The target is RNA 2',3'-cyclic 3'-phosphodiesterase from Enteractinococcus.

Target sequence: MTRYFIGLMLPPPVQAHLTGLVNTIRAALPAQRPLKVSWNHPADLHCTLVFIGHSHDEHRLVISMTEVAAQLPATTLTLAGATHWLGRNSLAVPVKGADELGTAFIERMGQLSSDRWAGRRPFHGHVTIGRVRPRPRPAEDLFTQHIVEPVAWQATQVQLVRGTDASSGPRYRVVAHAPLAGPLNI

Starting minibinder sequence: MTKEELKAVIDEILDENEDILDAASENGGYFDAEGLQRLADKLKERGINLEEFMSDDELIEYFK

Predicted starting complex, target first:
Amino acid sequence: MTRYFIGLMLPPPVQAHLTGLVNTIRAALPAQRPLKVSWNHPADLHCTLVFIGHSHDEHRLVISMTEVAAQLPATTLTLAGATHWLGRNSLAVPVKGADELGTAFIERMGQLSSDRWAGRRPFHGHVTIGRVRPRPRPAEDLFTQHIVEPVAWQATQVQLVRGTDASSGPRYRVVAHAPLAGPLNI
Amino acid sequence: MTKEELKAVIDEILDENEDILDAASENGGYFDAEGLQRLADKLKERGINLEEFMSDDELIEYFK
């Protein structure tokens, strides 16, 4: 089943920065715990703006993404803050600077999403770095509260991304790009 | 059945069914319509109708 999202794939230096954080977390974990941890491949690291899910009309997604992106400025993104749980078992790092983009894409394209609640939640930028099963109890949580050393980069385009069935290596493929507008002039 | 007991059953189902968790993981930990249907189907196998115990607002809060 082909699933899509619109997002901001991380550039290689930021991927490497997060790999360092992941290695710090991994070094803190005891080997004997009955946890299944799945770390995201560095090339799959991204900040989702809007989740779409299954779609039969990739062309419509590309057109709509391009129209929305043209109305939004290029944006500075910053990883900053601490690792935290997102949903049930996703481990994430906050992203600053993505909220206006994410809010706009949800408002303009959320009706194309298989997530019927996409417009009912405020957007908060994040990068998922891994998944943990089962989620540890708070007293045994060695995954959250790791401070990320801040790093910034520019988002000048957004991407339509398709999930693949890859069993190893990266699982996401960028299938289209849409440029953001330049910085606004007075 | 209490909402606390329902949440414990949901936790057990999600721990046993990677495909349901994978769907949520692709949406930042939130279920889409397909993920919710799979969860609802597993609950129905146990004689539980999810809609009788949780509103949409409660589901959103549970999965935040």

All structures and outcomes here are computed predictions, not laboratory measurements.

## Variant 1: E26R and Y30F

With E26R and Y30F on the binder, predicted affinity decreases relative to the starting design, which remains the running best. Binder Glu26, in helix 2, forms salt bridges with target Arg3 and Arg171, while loop residue Tyr30 rests against target Arg121. The variant cannot be placed reliably, but an arginine facing two others probably turns attraction into repulsion. Losing the tyrosine hydroxyl may add to the cost.

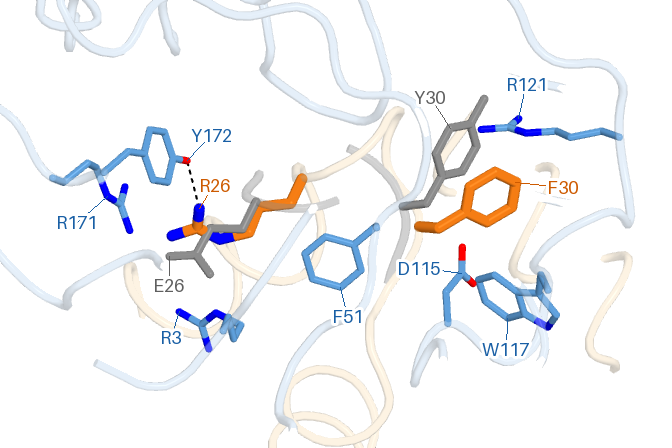
E26R and Y30F, with old side chains in gray, new ones in orange and target residues, including Arg3, Arg121 and Arg171, in blue. Only one of the repeated predictions is pictured each time, with dashes for its possible hydrogen bonds; the text goes by what most predictions agree on, which may be fewer bonds.

## Variant 2: E18D and N27A

Modelling suggests that E18D with N27A hinders recognition of the target. Binder Glu18, in helix 2, pairs with target Lys36 and Arg133, and loop residue Asn27 lies against target Phe51 and hydrogen-bonds to Asp115. The new contacts are uncertain, but aspartate has less reach and alanine has no polar side chain, so either mutation could be responsible.

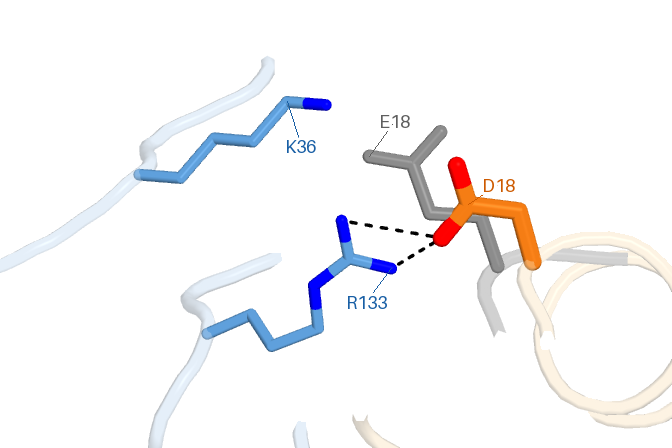
E18D with target Lys36 and Arg133.

## Variant 3: L21V and D32V

The L21V and D32V changes seem to do little to predicted binding and are not kept. Binder Leu21, in helix 2, leans on target Arg88 and Arg133. In the loop, Asp32 meets target Phe51, Ser114 and Asp115, hydrogen-bonding to the serine. Neither original side chain appears essential, although no dependable structure shows how the valines fit.

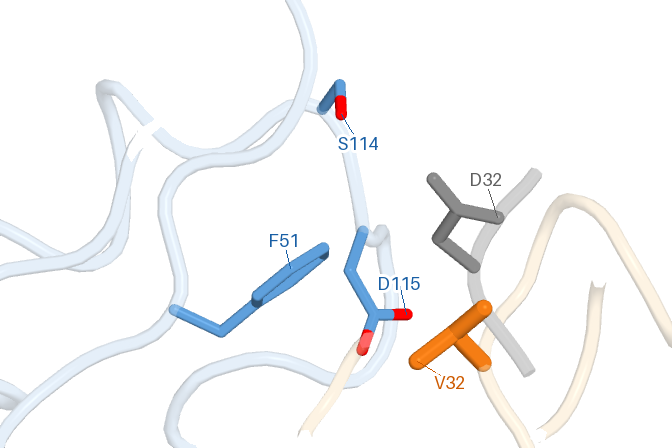
D32V with target Phe51, Ser114 and Asp115.

## Variant 4: L14D and D32S

What L14D and D32S do is reduce predicted binding. Binder Leu14, in helix 1, lies along target Arg88, and Asp32 bonds to target Ser114; where their replacements sit is unclear. Since position 32 accepts valine in variant 3, suspicion falls on L14D. Arginine offers a hydrocarbon stem as well as a charge, and leucine may suit that stem better than a short acid does.

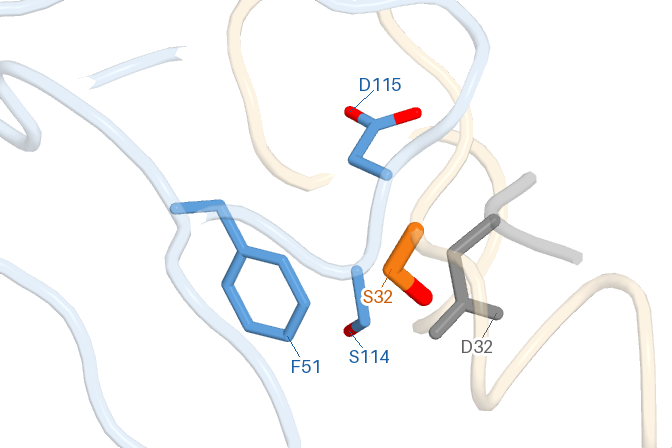
D32S with target Phe51, Ser114 and Asp115.

## Variant 5: S25A and D57Q

What the S25A and D57Q variant does to predicted binding is improve it, and it becomes the running best. In binder helix 2, Ser25 hydrogen-bonds to target Arg131, whereas Ala25 only grazes target Ser90 and Thr128. In helix 4, Gln57 gives up the salt bridge from Asp57 to target Arg120 and finds no lasting partner.

Other contacts shift. Binder Asp15 and Asp22 gain salt bridges to target Arg133 and Arg171 respectively, and Ala23 settles against target Arg3. Binder Leu14 loosens from target Arg88, while Glu26 and Asp56 lose their bridges to target Arg171 and Arg116. The smaller, helix-favoring alanine may let helix 2 seat differently, but neither mutation is tested alone.

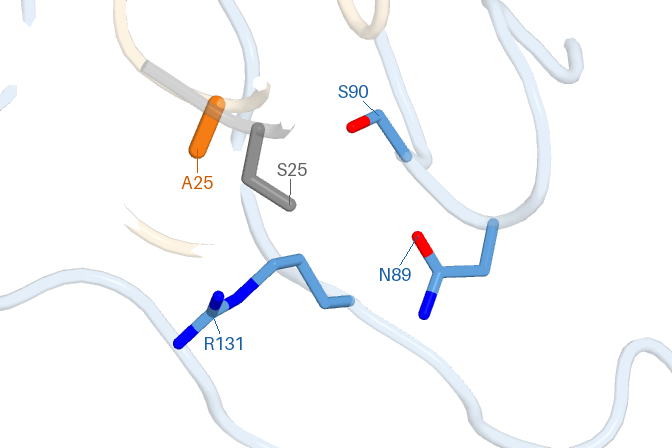
S25A with target Asn89, Ser90 and Arg131.

## Variant 6: D11E and A25S

With D11E and A25S on the binder, computed affinity falls below the running best. Binder Asp11, in helix 1, forms a salt bridge with target Arg88, which a longer acid might distort. Serine returns a hydroxyl to a spot beside target Ser90 and Thr128. The result fits a preference for Ala25, though the paired mutations and an uncertain structure leave that unproven.

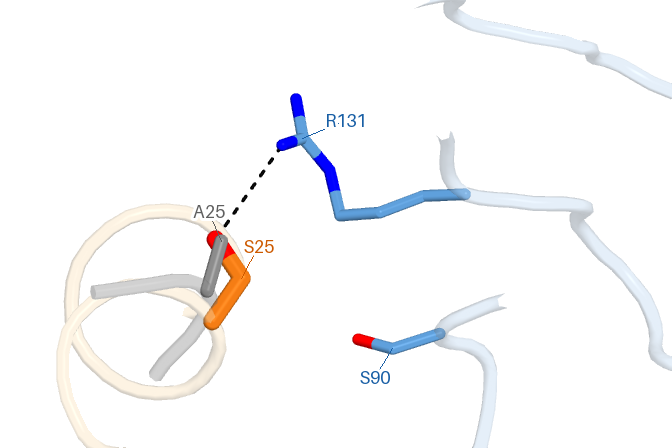
A25S with target Ser90 and Arg131.

## Variant 7: D19Y and A23G

Modelling suggests that D19Y with A23G greatly hinders recognition. Both helix 2 positions face target Arg3, Asp19 only marginally and Ala23 more closely. No reliable arrangement emerges for the variant. Glycine removes the contacting methyl group and may loosen the helix, while tyrosine puts bulk in place of a complementary charge.

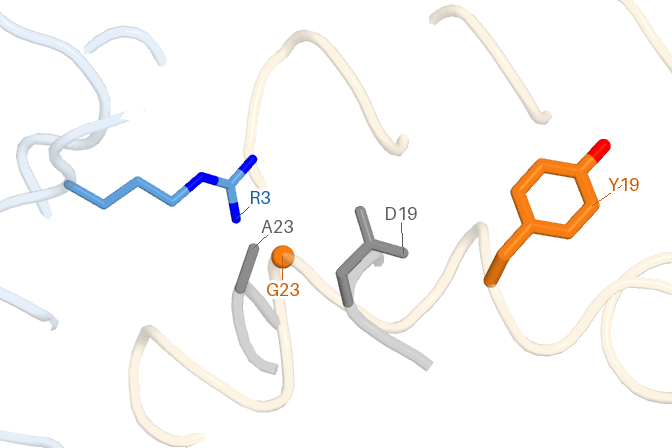
A23G and D19Y with target Arg3.

## Variant 8: G28L and I60L

The G28L and I60L changes seem to hurt predicted binding badly. Gly28, in the binder loop, skims target Leu86 and His126, and Ile60, in helix 4, rests on target Trp117. The new geometry is unresolved. Leucine may crowd the loop or disfavor a turn that glycine allows, and altered branching at position 60 may fit the tryptophan less well.

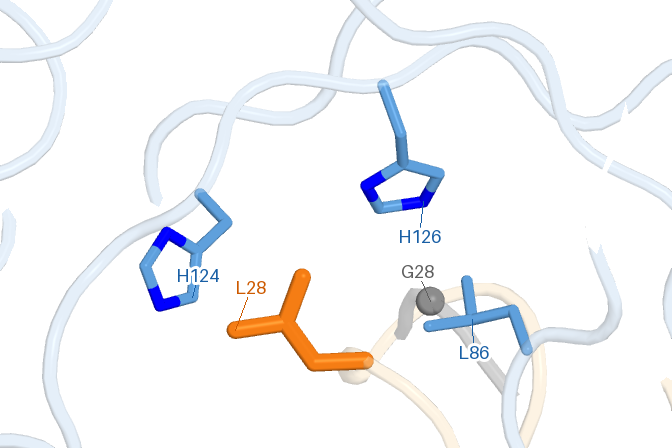
G28L with target Leu86, His124 and His126.

## Variant 9: L14E and G28N

What L14E and G28N do is lower the expected affinity. In the running best, Leu14 makes only light contact with target Arg88, as Gly28 does with target Leu86 and His126. The replacements cannot be located with confidence. Another setback with an acid at 14, and another with a side chain at 28, suggest keeping both originals without showing which matters more.

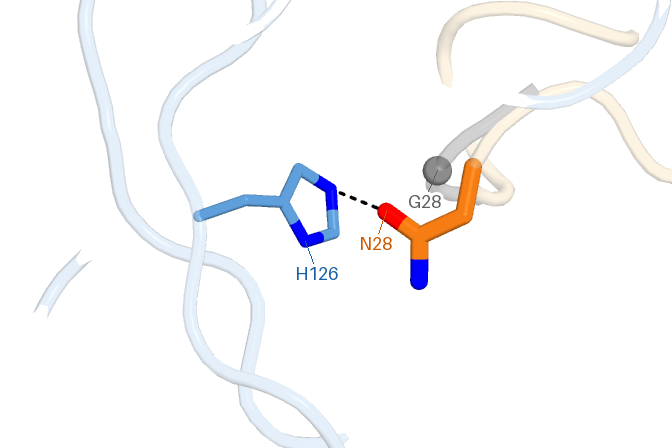
G28N with target His126.

## Variant 10: N27D and Y30L

What the N27D and Y30L variant does to modelled binding is reduce it sharply. Binder Asn27 hydrogen-bonds to target Asp115, so aspartate would remove a donor and bring two negative charges together. Leucine at 30 removes the aromatic face that meets target Arg121. Both explanations are inferences, since the variant has no well-defined placement.

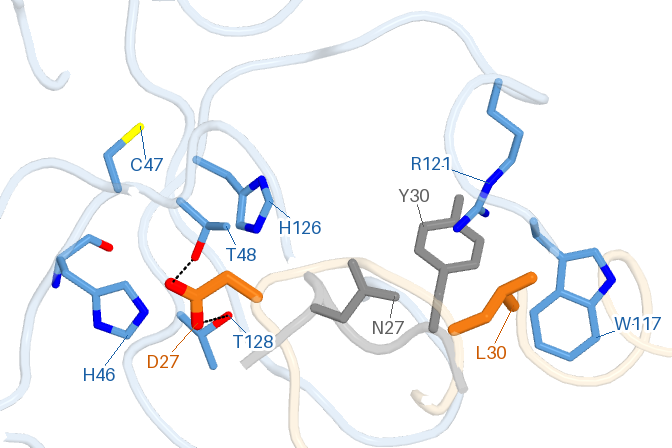
N27D and Y30L with target residues including His46, Thr48, Trp117 and Arg121.

## Variant 11: L21Q and D22E

With L21Q and D22E on the binder, predicted affinity roughly matches the running best, and neither is kept. In helix 2, Leu21 brushes target Asn89 and Arg131, whereas Gln21 hydrogen-bonds to target Arg88. Binder Asp22 pairs with target Arg131 and Arg171, but Glu22 holds only the latter.

Binder Leu14 regains target Arg88, and Asp15 switches to it from target Arg133, while Glu26 loses contacts with target Phe5 and Thr48. The gains and losses appear to cancel.

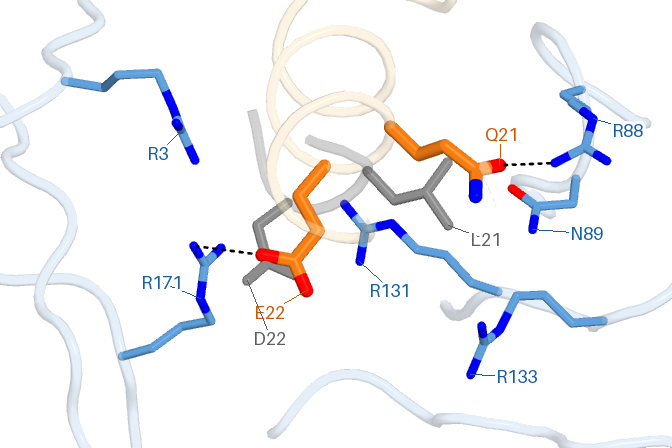
D22E and L21Q with target residues including Arg88, Asn89, Arg131 and Arg171.

## Variant 12: A33V and Y62F

Modelling suggests that A33V with Y62F has little effect on recognition, so the running best stands. In binder helix 3, Val33 keeps alanine's backbone hydrogen bond to target Ser114 and adds contact with Arg116 and Trp117. In helix 4, Tyr62 both touches and hydrogen-bonds to target Arg88, but Phe62 has no consistent partner. Amid other contact shifts, the added packing may offset this loss.

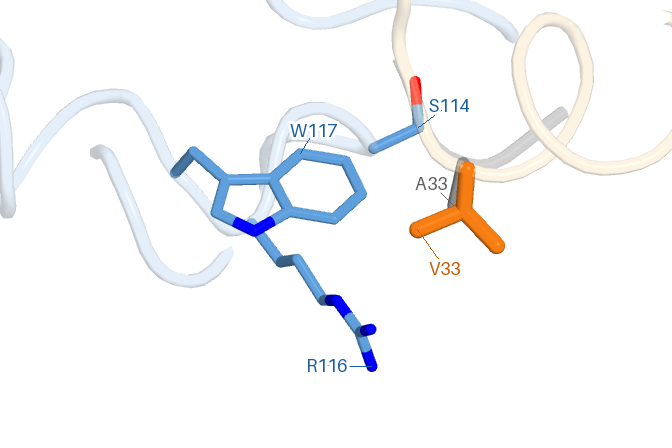
A33V with target Ser114, Arg116 and Trp117.

## Variant 13: N27F and D32Y

The N27F and D32Y changes seem to hurt predicted binding severely. Binder Asn27 and Asp32 both adjoin target Phe51, and hydrogen-bond to target Asp115 and Ser114 respectively. The new contacts are unknown, but two large rings may overfill a site suited to compact residues. Every variant replacing Asn27 fares worse, though always with a second mutation.

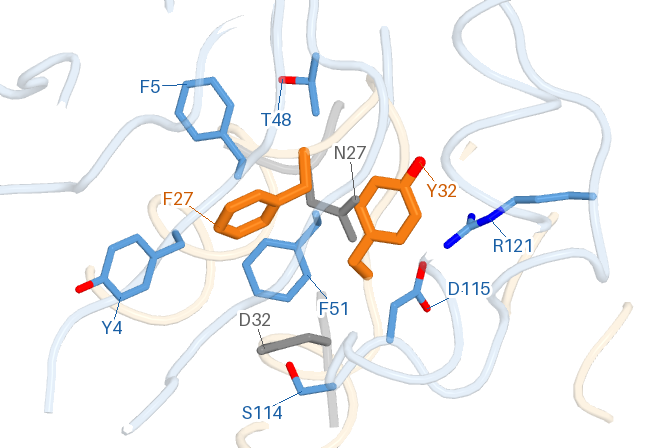
N27F and D32Y with target residues including Phe51, Ser114 and Asp115.

## Variant 14: F31P and Q57D

What F31P and Q57D do is boost predicted binding greatly, and both enter the running best. In the binder loop, Phe31 makes glancing contact with target Asp115 and Trp117, and Pro31 only with Asp115. Asp57 restores the salt bridge to target Arg120 that glutamine lacks.

Binder Leu14 and Asp15 settle against target Arg88 and Pro134, and Asp22 gains a backbone hydrogen bond with target Arg3. Binder Asp15, Asp22 and Asp32 lose polar links to target Arg133, Arg171 and Ser114 respectively. Proline's own contacts explain little, but it may stiffen the loop in a favorable shape. Its share cannot be separated from that of the restored charge.

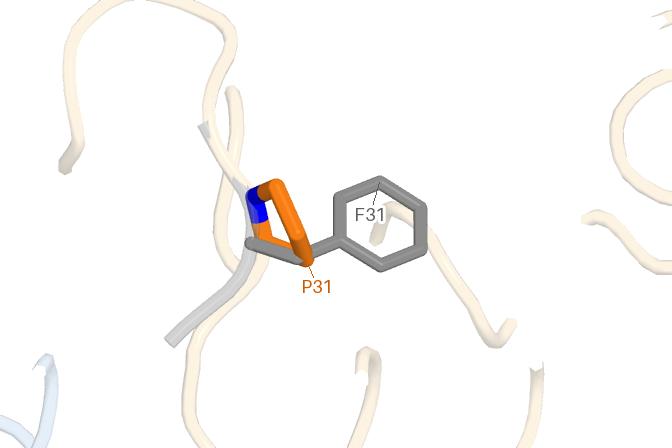
F31P, with no target residue near enough to be drawn.

## Variant 15: L36K and Y62F

What the L36K and Y62F variant does to predicted binding is reduce it greatly. Lys36, in binder helix 3, still meets target Trp117 as leucine does. Phe62 stays against target Arg88, with a backbone hydrogen bond replacing tyrosine's bond. Among other shifts, binder Leu21 and Asp22 lose backbone hydrogen bonds with target Arg131 and Arg3.

Because Y62F is tolerated in variant 12, albeit in another background, L36K is the likelier cause. It brings positive charge into a hydrophobic contact near target Arg116 and Arg120.

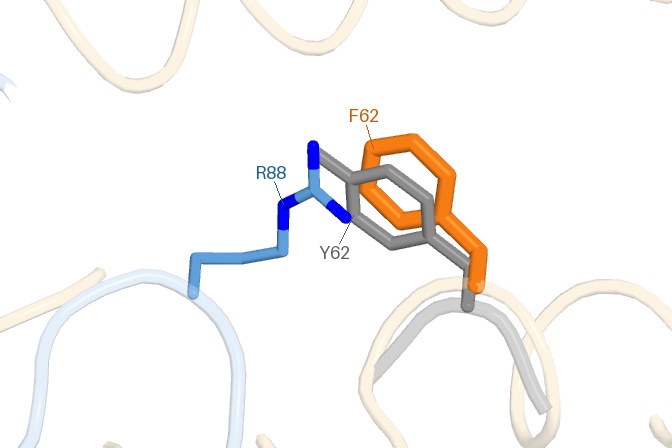
Y62F with target Arg88.

## Variant 16: A23E and P31K

With A23E and P31K on the binder, computed affinity drops far below the running best. Binder Ala23 nestles against target Arg3 and Phe51, and Pro31 just reaches target Asp115. The variant's position is uncertain. Glutamate may be too large despite its complementary charge, while lysine would relax the loop and add positive charge near an arginine-rich surface.

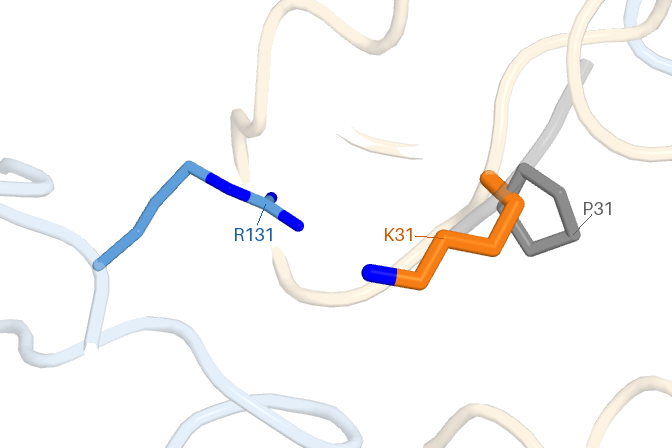
P31K with target Arg131.

## What the target favors

The overall best is variant 14, predicted to bind far better than the starting design. With position 57 back to aspartate, it differs only by S25A and F31P.

Final sequence: MTKEELKAVIDEILDENEDILDAAAENGGYPDAEGLQRLADKLKERGINLEEFMSDDELIEYFK

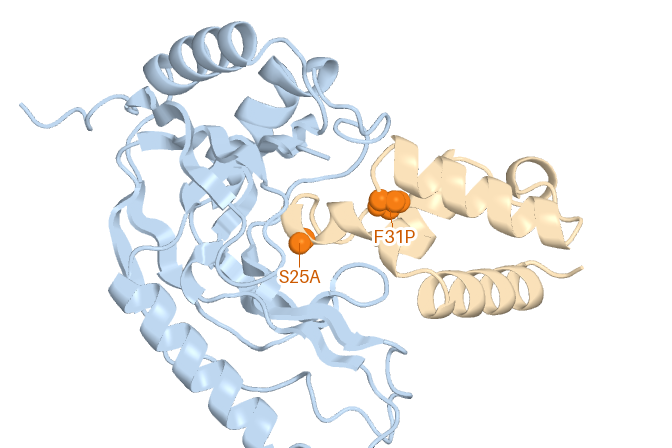
The final complex, with the target in pale blue, the binder in pale orange and the side chains changed by S25A and F31P as orange spheres.

The predictions favor a binder that meets the target's arginines with acids: Asp11 for target Arg88, Glu18 for Arg133, Glu26 for Arg3 and Arg171, Asp56 for Arg116 and Arg120, and Asp57 for Arg120. They also favor hydrophobic cover for target Trp117, supplied by binder Tyr30, Leu36, Leu59, Ile60 and Phe63, with binder Leu14 and Tyr62 alongside target Arg88.

In binder helix 2 and the following loop, the preferred pattern is compact: alanine at 23 and 25, a hydrogen-bonding asparagine at 27, glycine at 28 and proline at 31. Positions 21, 22 and 33 appear more forgiving. Since every variant pairs two mutations, each single-position preference is an inference. On that basis, the predictions argue against positive charge at 26, 31 or 36, acids at 14, 23 or 27, glycine at 23, and added bulk at 27 or 28.